# Mutating a minibinder against the Calx-beta domain of mouse adhesion G-protein coupled receptor V1

Target sequence: GAVRWHTESLFNRVPEPTENITVVQLHIVRDKGLFGDISIHLIAKPNFLLHINNQATEDEDFVLQDSVIIMKENIKETHAEVAILPDEVPELDEGLIVTIA

Starting minibinder, 86 residues: SLRARIRLAVKFLLSQENPNKDAVIQIKGGLAINASDEDGNGIWRIRVVVDDEDDEDEEKTAIVEVNKNKDSTDSIVKRILKRLGR

Here is the predicted structure of the unmutated complex.
């Protein structure tokens, strides 16, 4: 089956947390058949479409909870979680992209 | 400049085969942009969100529908900027 982000997860704006971690849930859907277990490989990277000062850094600004998600046979939907970490450095605009490889 | 950044981003987005595999998370204000092809028909929606020039706590959004195979990068950027009041 084909794997994609749910439309509601394609674009997310979140405020930067000050003290608490904010968890963003990204919904994954499987189209075109549900046979077999599949492995979904995720890559989280800075949004290079913006200039360098607007790119989020893994382990400083965010953490992708699991980079490999197993989707069992007949399961149509699952989710990935990205933790957004509090940032004490001067405010910069930051973004990231999570890609289904 | 904002125009240059939007142009670069649009050019990159149009080069992709499947925009539905990229989820964008913008943590702070500023420029955020993505594309989607919800119906799988080559008519993409490009969303651009920027902070308001007059009130940085406010946002402006432009959504344009583009034909990946017919619309040029420059025409798309022009429409985005017009919707953003630029």
């Amino acid at each position: 089956g084909a794997v994609r982000w749910h439309t509601e997860s394609l674009f997310n704006r979140v405020p930067e947390p000050t003290e608490n971690i904010t968890v963003v849930q990204l919904h994954i859907v499987r189209d075109k058949g549900l046979f077999g277990d599949i492995s979904i490989h995720l890559i989280a990277k800075p949004n290079f479409l913006l200039h360098i000062n607007n790119q989020a850094t893994e382990d400083e600004d965010f953490v992708l909870q699991d980079s490999v998600i197993i989707m069992k046979e007949n399961i149509k939907e699952t989710h990935a979680e990205v933790a957004i970490l509090p940032d004490e450095v001067p405010e910069l605009d930051e973004g990231l992209i999570v890609t289904i490889a | 400049s904002l125009r240059a950044r939007i142009r670069l981003a649009v050019k990159f987005l149009l080069s992709q085969e499947n925009p539905n595999k990229d989820a964008v998370i913008q943590i702070k204000g500023g420029l955020a942009i993505n594309a989607s092809d919800e119906d799988g028909n080559g008519i993409w929606r490009i969303r651009v969100v920027v902070d308001d020039e007059d009130d940085e706590d406010e946002e402006k959004t432009a959504i344009v529908e583009v034909n990946k195979n017919k619309d040029s990068t420059d025409s798309i950027v022009k429409r985005i900027l017009k919707r953003l009041g630029r």

The target is a Calx-beta domain of mouse adhesion G-protein coupled receptor V1. The binder's first strand pairs with two stretches of target backbone, Leu10 to Val14 and Glu94 to Val98. Its first helix lies against target Phe48 and Leu49, while its later strands cover target Phe11 and Arg13. Nothing here was measured: structures and outcomes alike are computed.

## 1. D22V

D22V is predicted to be advantageous and becomes the running best. In the first strand, binder Asp22 rests against target Ile97 and hydrogen-bonds to Thr99, whereas valine only grazes these and their neighbours. The contacts do not explain the gain, though valine's preference for strands may contribute.

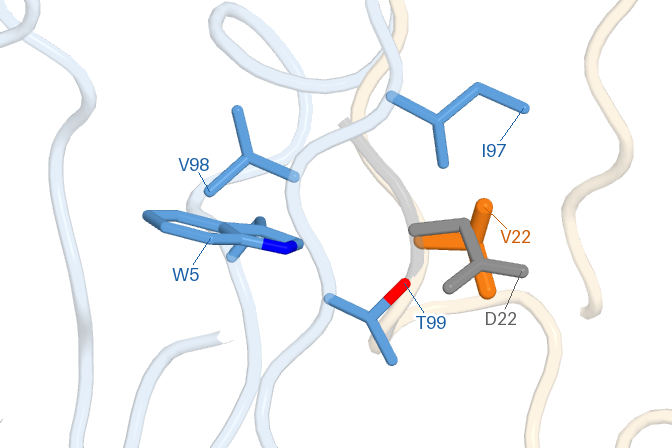
D22V, with the old side chain gray, the new one orange, and target Trp5, Ile97, Val98 and Thr99 blue. Throughout, dashed lines are the polar contacts of just the one model drawn; the text follows the consensus of the predictions, so the two can differ.

## 2. R5K/Q26F/E59D

R5K/Q26F/E59D is predicted to be tolerated without gain, so the running best stays. Binder Phe26 adds packing against target Phe11 and Arg13, but Lys5 loses arginine's salt bridge to target Glu94. Binder Asp59 still pairs with target Arg13. Gains and losses may cancel.

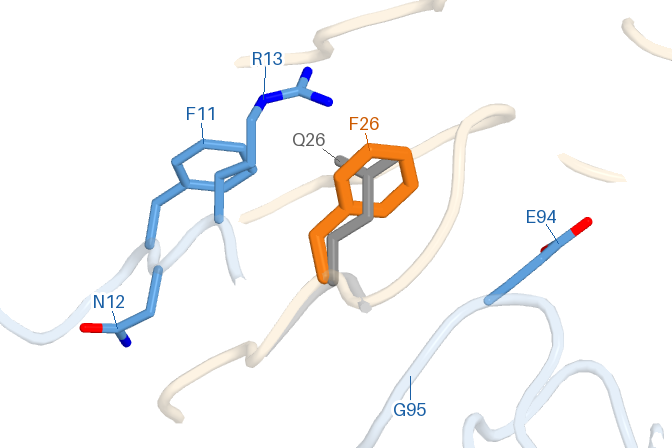
Q26F beside target Phe11, Asn12 and Arg13.

## 3. L8R/S15E/Q26M

The L8R/S15E/Q26M variant is predicted to bind better, and all three mutations are carried forward. Binder Met26 keeps the strand's backbone bonds and adds packing against target Phe11 and Arg13. Helix positions 8 and 15 make little or no target contact before or after, so methionine is the likeliest contributor, though it is not tested alone.

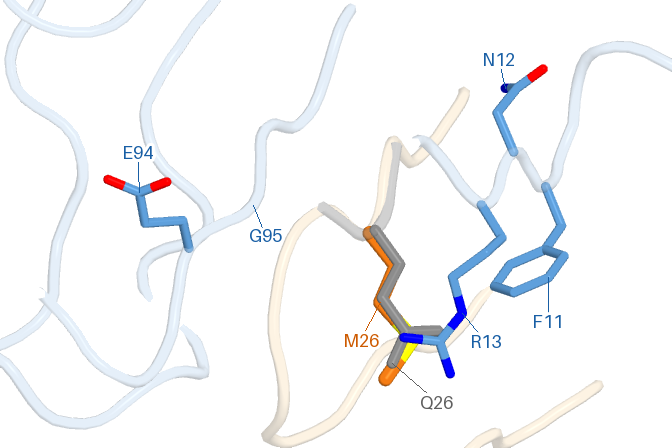
Q26M beside target Phe11, Asn12 and Arg13.

## 4. A9F/M26D/G29H

A9F/M26D/G29H is expected to hurt and is dropped. Binder Asp26 trades contact with target Phe11 for a salt bridge to Arg13, which binder His29 also reaches. Binder Phe9 presses into the target loop around Leu49, while binder Phe12 leaves target Phe48. The new contacts apparently fail to repay the lost packing.

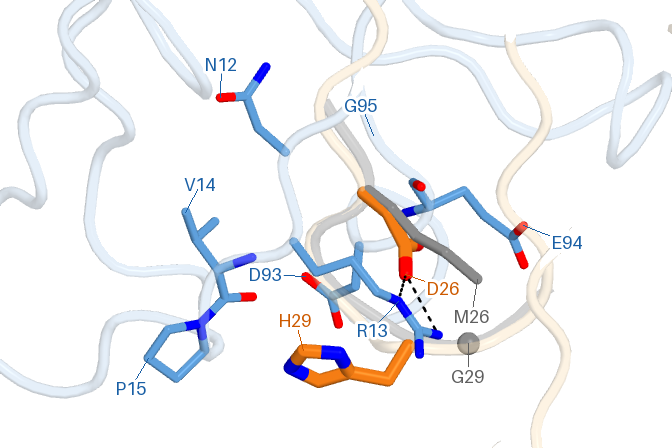
M26D and G29H near target Arg13, Asp93 and Glu94.

## 5. A9G/K21R

A9G/K21R is expected to help, and both mutations join the running best. Binder Arg21 adds a hydrogen bond to the backbone of target Val3. Binder Gly9 gives up most of alanine's contact with target Leu49, but binder Arg8 now packs against target Phe48 and bonds to its backbone, and binder Ile33 meets target Leu49. Removing a methyl group may let the helix settle differently.

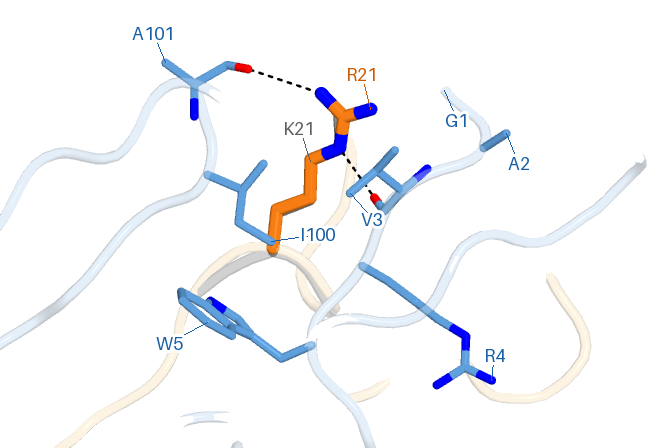
K21R near target Val3, Trp5 and Ile100.

## 6. G9V

G9V is predicted to be damaging, so glycine stays. Binder Val9 reaches target Asn47 and Leu50, but target Phe48 loses its hydrogen bond from binder Arg8 and its packing with binder Phe12. As with phenylalanine here, bulk seems to shift the helix along the loop.

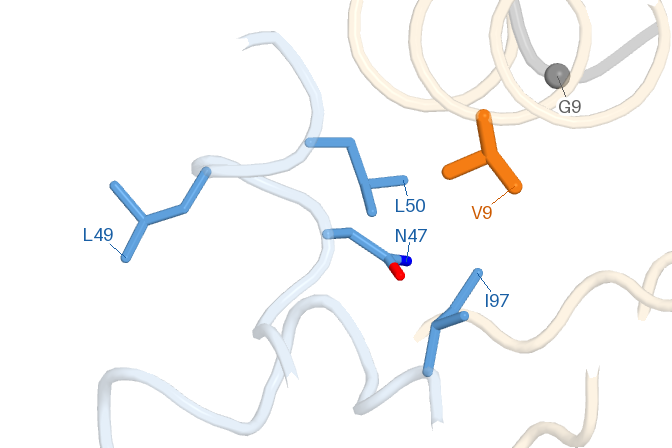
G9V facing target Asn47, Leu49 and Leu50.

## 7. M26Q/N34G

With M26Q/N34G, the design is predicted to bind worse, and the pair is discarded. Binder Gln26 lacks methionine's packing against target Phe11 and Arg13, while Gly34, in the binder's second strand, loses target Leu10. Either loss could be responsible.

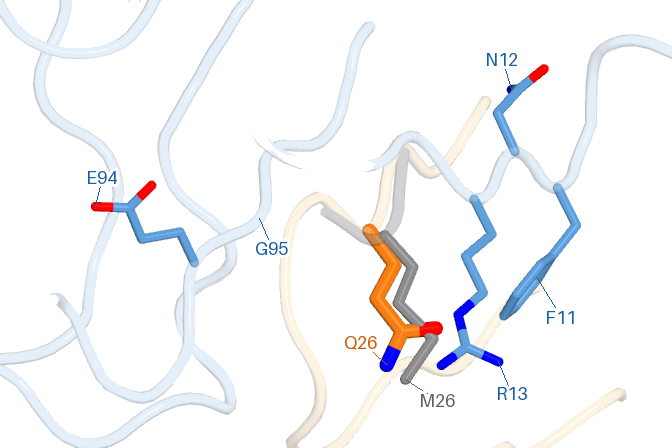
M26Q beside target Phe11, Asn12 and Arg13.

## 8. F12L/R47A

F12L/R47A is expected to hurt and is not kept. Binder Leu12 touches target Leu49 instead of Phe48, and binder Ala47 cannot reach target Phe11 as arginine does. Both aromatic rings lose cover, which may account for the decline.

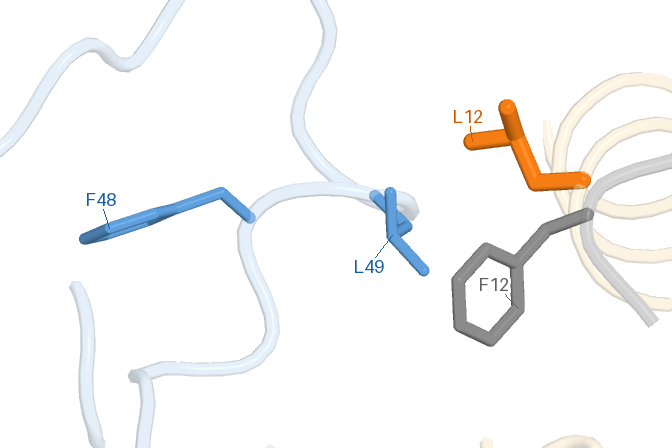
F12L next to target Phe48 and Leu49.

## 9. N20A/L31S/N34G

N20A/L31S/N34G is predicted to be severely damaging and is set aside. Binder Ala20 preserves the contacts with target Arg4 and Trp5, but binder Ser31 and Gly34 lose packing against target Leu49 and Leu10, respectively. Trimming both side chains may also destabilize the second strand.

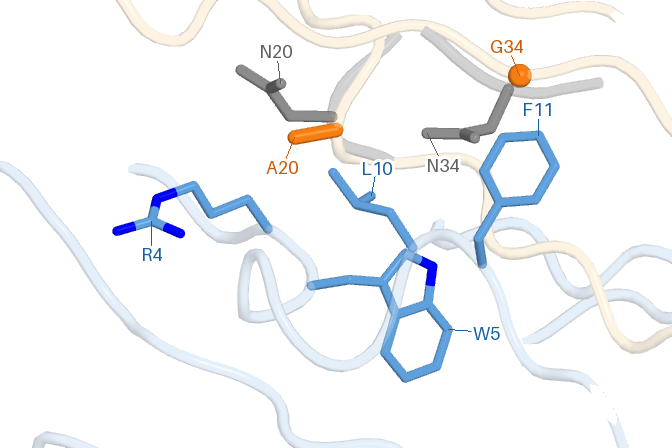
N20A and N34G with target Arg4, Trp5, Leu10 and Phe11.

## 10. M26Q/L31F

The M26Q/L31F variant is predicted to bind worse and is dropped. Binder Gln26 hydrogen-bonds to target Arg13 but again forfeits methionine's packing. Binder Phe31 retains target Leu49 while losing a backbone hydrogen bond to Asn47. The two effects cannot be separated.

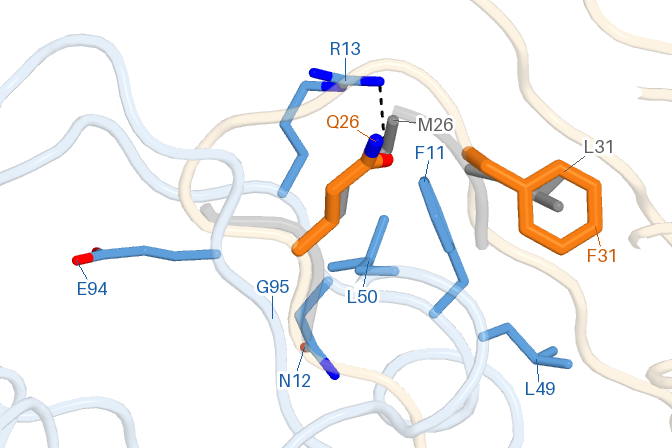
M26Q and L31F with target Phe11, Arg13 and Leu49.

## 11. A23W/I27W/E59W

A23W/I27W/E59W is expected to hurt greatly, and none is retained. Binder Trp23 and Trp27 touch more of the target than their predecessors, yet binder Val24 loses backbone bonds to target Leu10 and Asn12, suggesting that the rings pry the strand loose. Binder Trp59 also gives up the salt bridge to target Arg13.

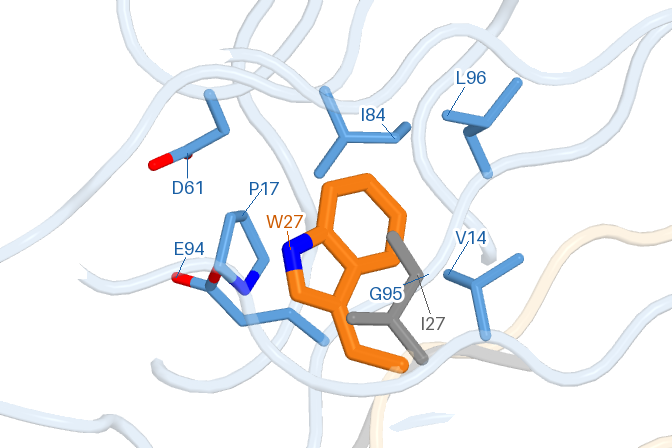
I27W among target Asp61, Ile84, Glu94 and Leu96.

## 12. R21K

R21K is predicted to be tolerated, with little change, and the running best keeps Arg21. The bond to target Val3 disappears, as does that between binder Arg8 and target Phe48, so neither looks essential. This reversal points to A9G as the source of variant 5's gain.

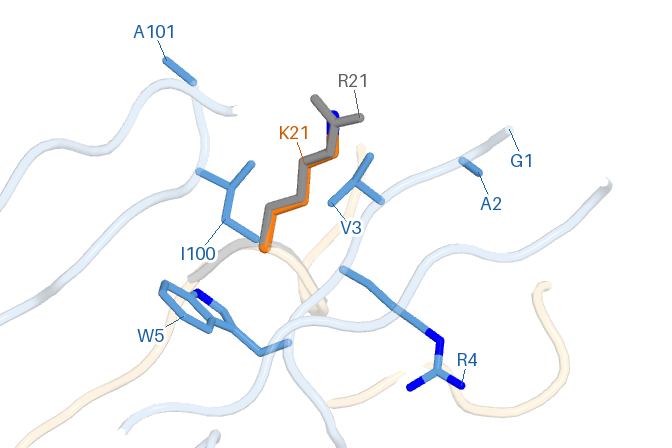
R21K near target Val3, Trp5 and Ile100.

## 13. A35Q

A35Q is predicted to be highly damaging and is rejected. Binder Ala35, in the second strand, only brushes target Leu10, and glutamine finds no lasting target partner. Binder Ile25 meanwhile loses target Asn12 and Leu26. Direct contacts explain little; the larger residue may disturb the binder's own fold.

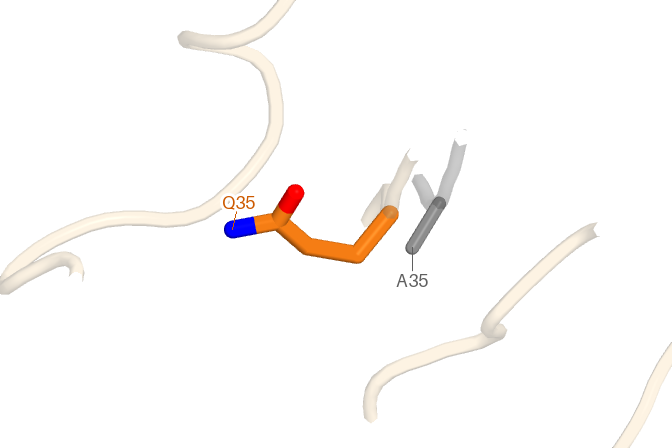
A35Q, with no target residue close enough to be drawn.

## 14. A23I

With A23I, the design is predicted to bind far worse, so alanine remains. Both side chains touch target Trp5 and Leu10, but with isoleucine, binder Val24 loses target Phe11 and a hydrogen bond to Asn12. The branched side chain probably displaces the strand.

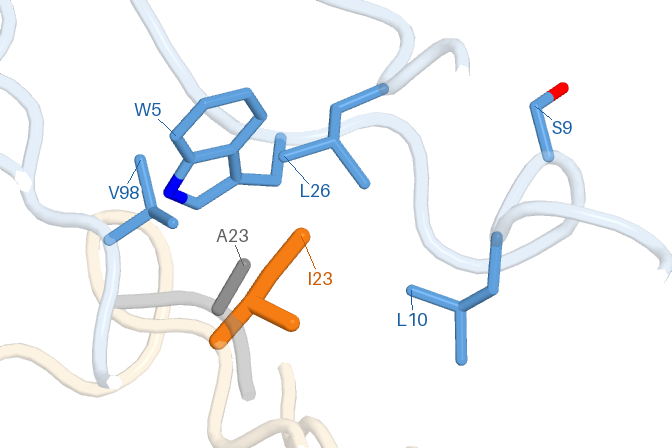
A23I among target Trp5, Leu10, Leu26 and Val98.

## 15. A23N

A23N is expected to hurt and is not adopted. Binder Asn23 adds hydrogen bonds to target Ser9 and Asn12 and packing against Leu26 and Val98, but binder Ile25 loses target Asn12 and Val24. Burying a larger, polar group here may cost more than its bonds return.

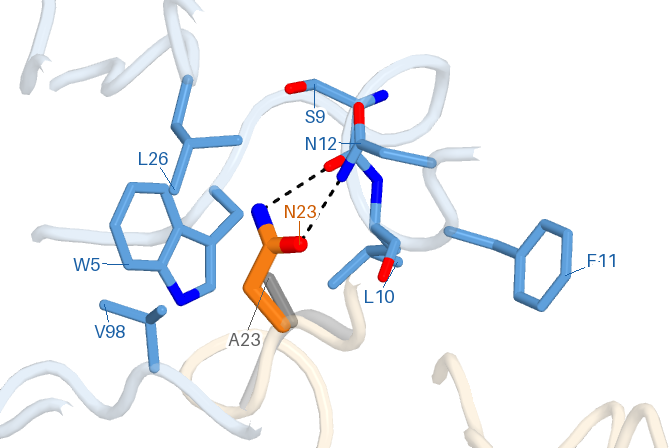
A23N among target Trp5, Ser9, Leu10 and Asn12.

## 16. I27E

I27E is predicted to be damaging, leaving the running best unchanged. Binder Glu27 touches target Pro17 in place of Glu16 and Ile84, and binder Lys28 loses its backbone bond to target Glu94. A carboxylate likely suits neither the hydrophobic contact nor the acidic neighbours.

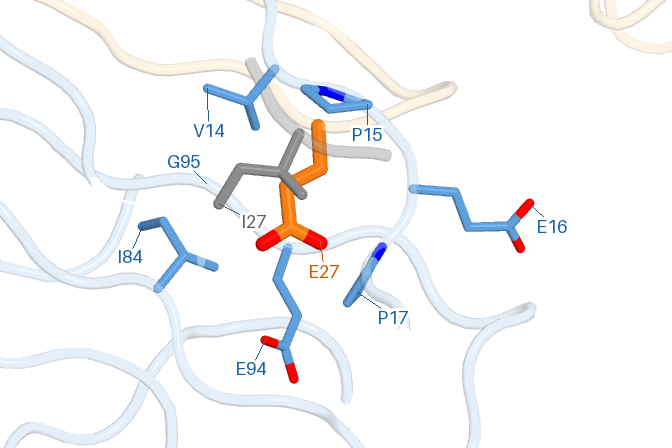
I27E near target Glu16, Pro17, Ile84 and Glu94.

## 17. R5I

R5I is expected to make little difference and is not carried forward. Binder Arg5 only skims target Leu49 and His51, while isoleucine packs against that leucine. Lysine also appeared here in a tolerated variant, so this helix position seems permissive.

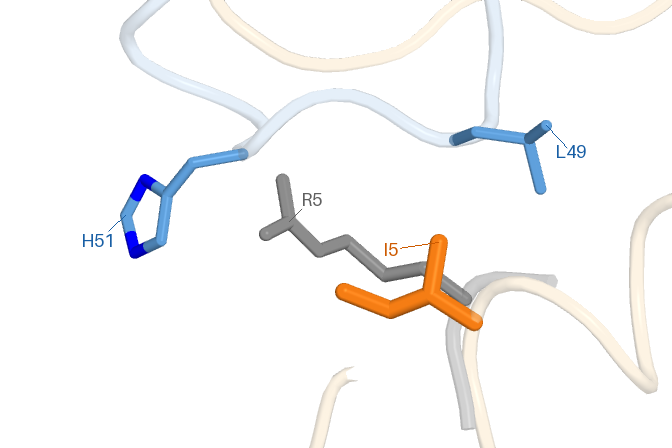
R5I beside target Leu49 and His51.

## 18. A23Y

The A23Y variant is predicted to bind far worse and is discarded. Its complex cannot be modelled reliably, so its contacts are unknown. Tyrosine plausibly overfills the space that binder Ala23 occupies beside target Trp5 and Leu10.

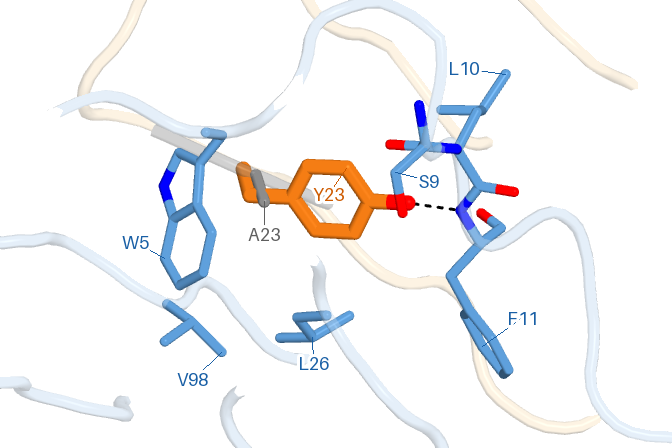
A23Y with target Trp5, Leu10, Leu26 and Val98.

## What this target wants from a binder

The overall best is variant 5, which carries L8R/A9G/S15E/K21R/D22V/Q26M and is predicted to bind far better than the start, with a confidently modelled interface.

Final sequence: SLRARIRRGVKFLLEQENPNRVAVIMIKGGLAINASDEDGNGIWRIRVVVDDEDDEDEEKTAIVEVNKNKDSTDSIVKRILKRLGR

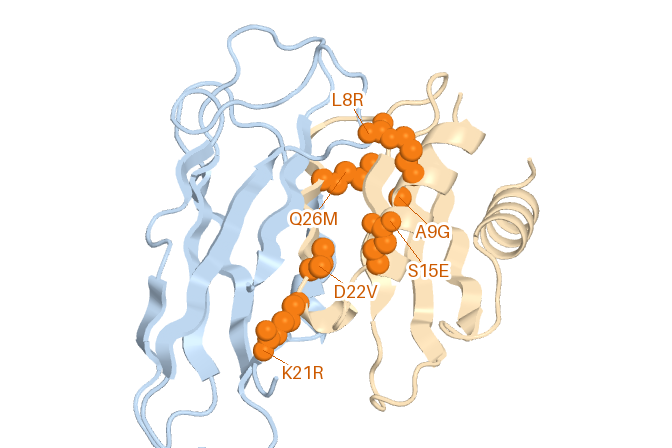
The final complex, with the target pale blue, the binder pale orange and side chains that differ from the start as orange spheres.

The predictions favor an undisturbed first strand, hydrogen-bonded to the target along both edges. Along it they prefer valine to aspartate at 22, a small alanine at 23, and hydrophobic isoleucine at 27, with the unvaried Ile25 lodged among target Val24, Leu26, Val82 and Leu96. Methionine at 26 appears suited to target Phe11 and Arg13, although it was never changed alone.

Around this strand, the favored design keeps binder positions 9 and 35 small, covers target Phe48 with binder Arg8 and Phe12, and meets target Leu49 with binder Leu31 and Ile33. It also matches charges, pairing binder Lys28 with target Glu16, and binder Asp51 and Glu59 with target Arg13. Binder positions 5 and 21 allow some choice.

The predictions disfavor bulk at binder positions 9, 23 and 35, an acid at 27, and combinations that strip packing from the target's hydrophobic residues. Extra contacts are not expected to help when they come at the expense of the strand's existing fit.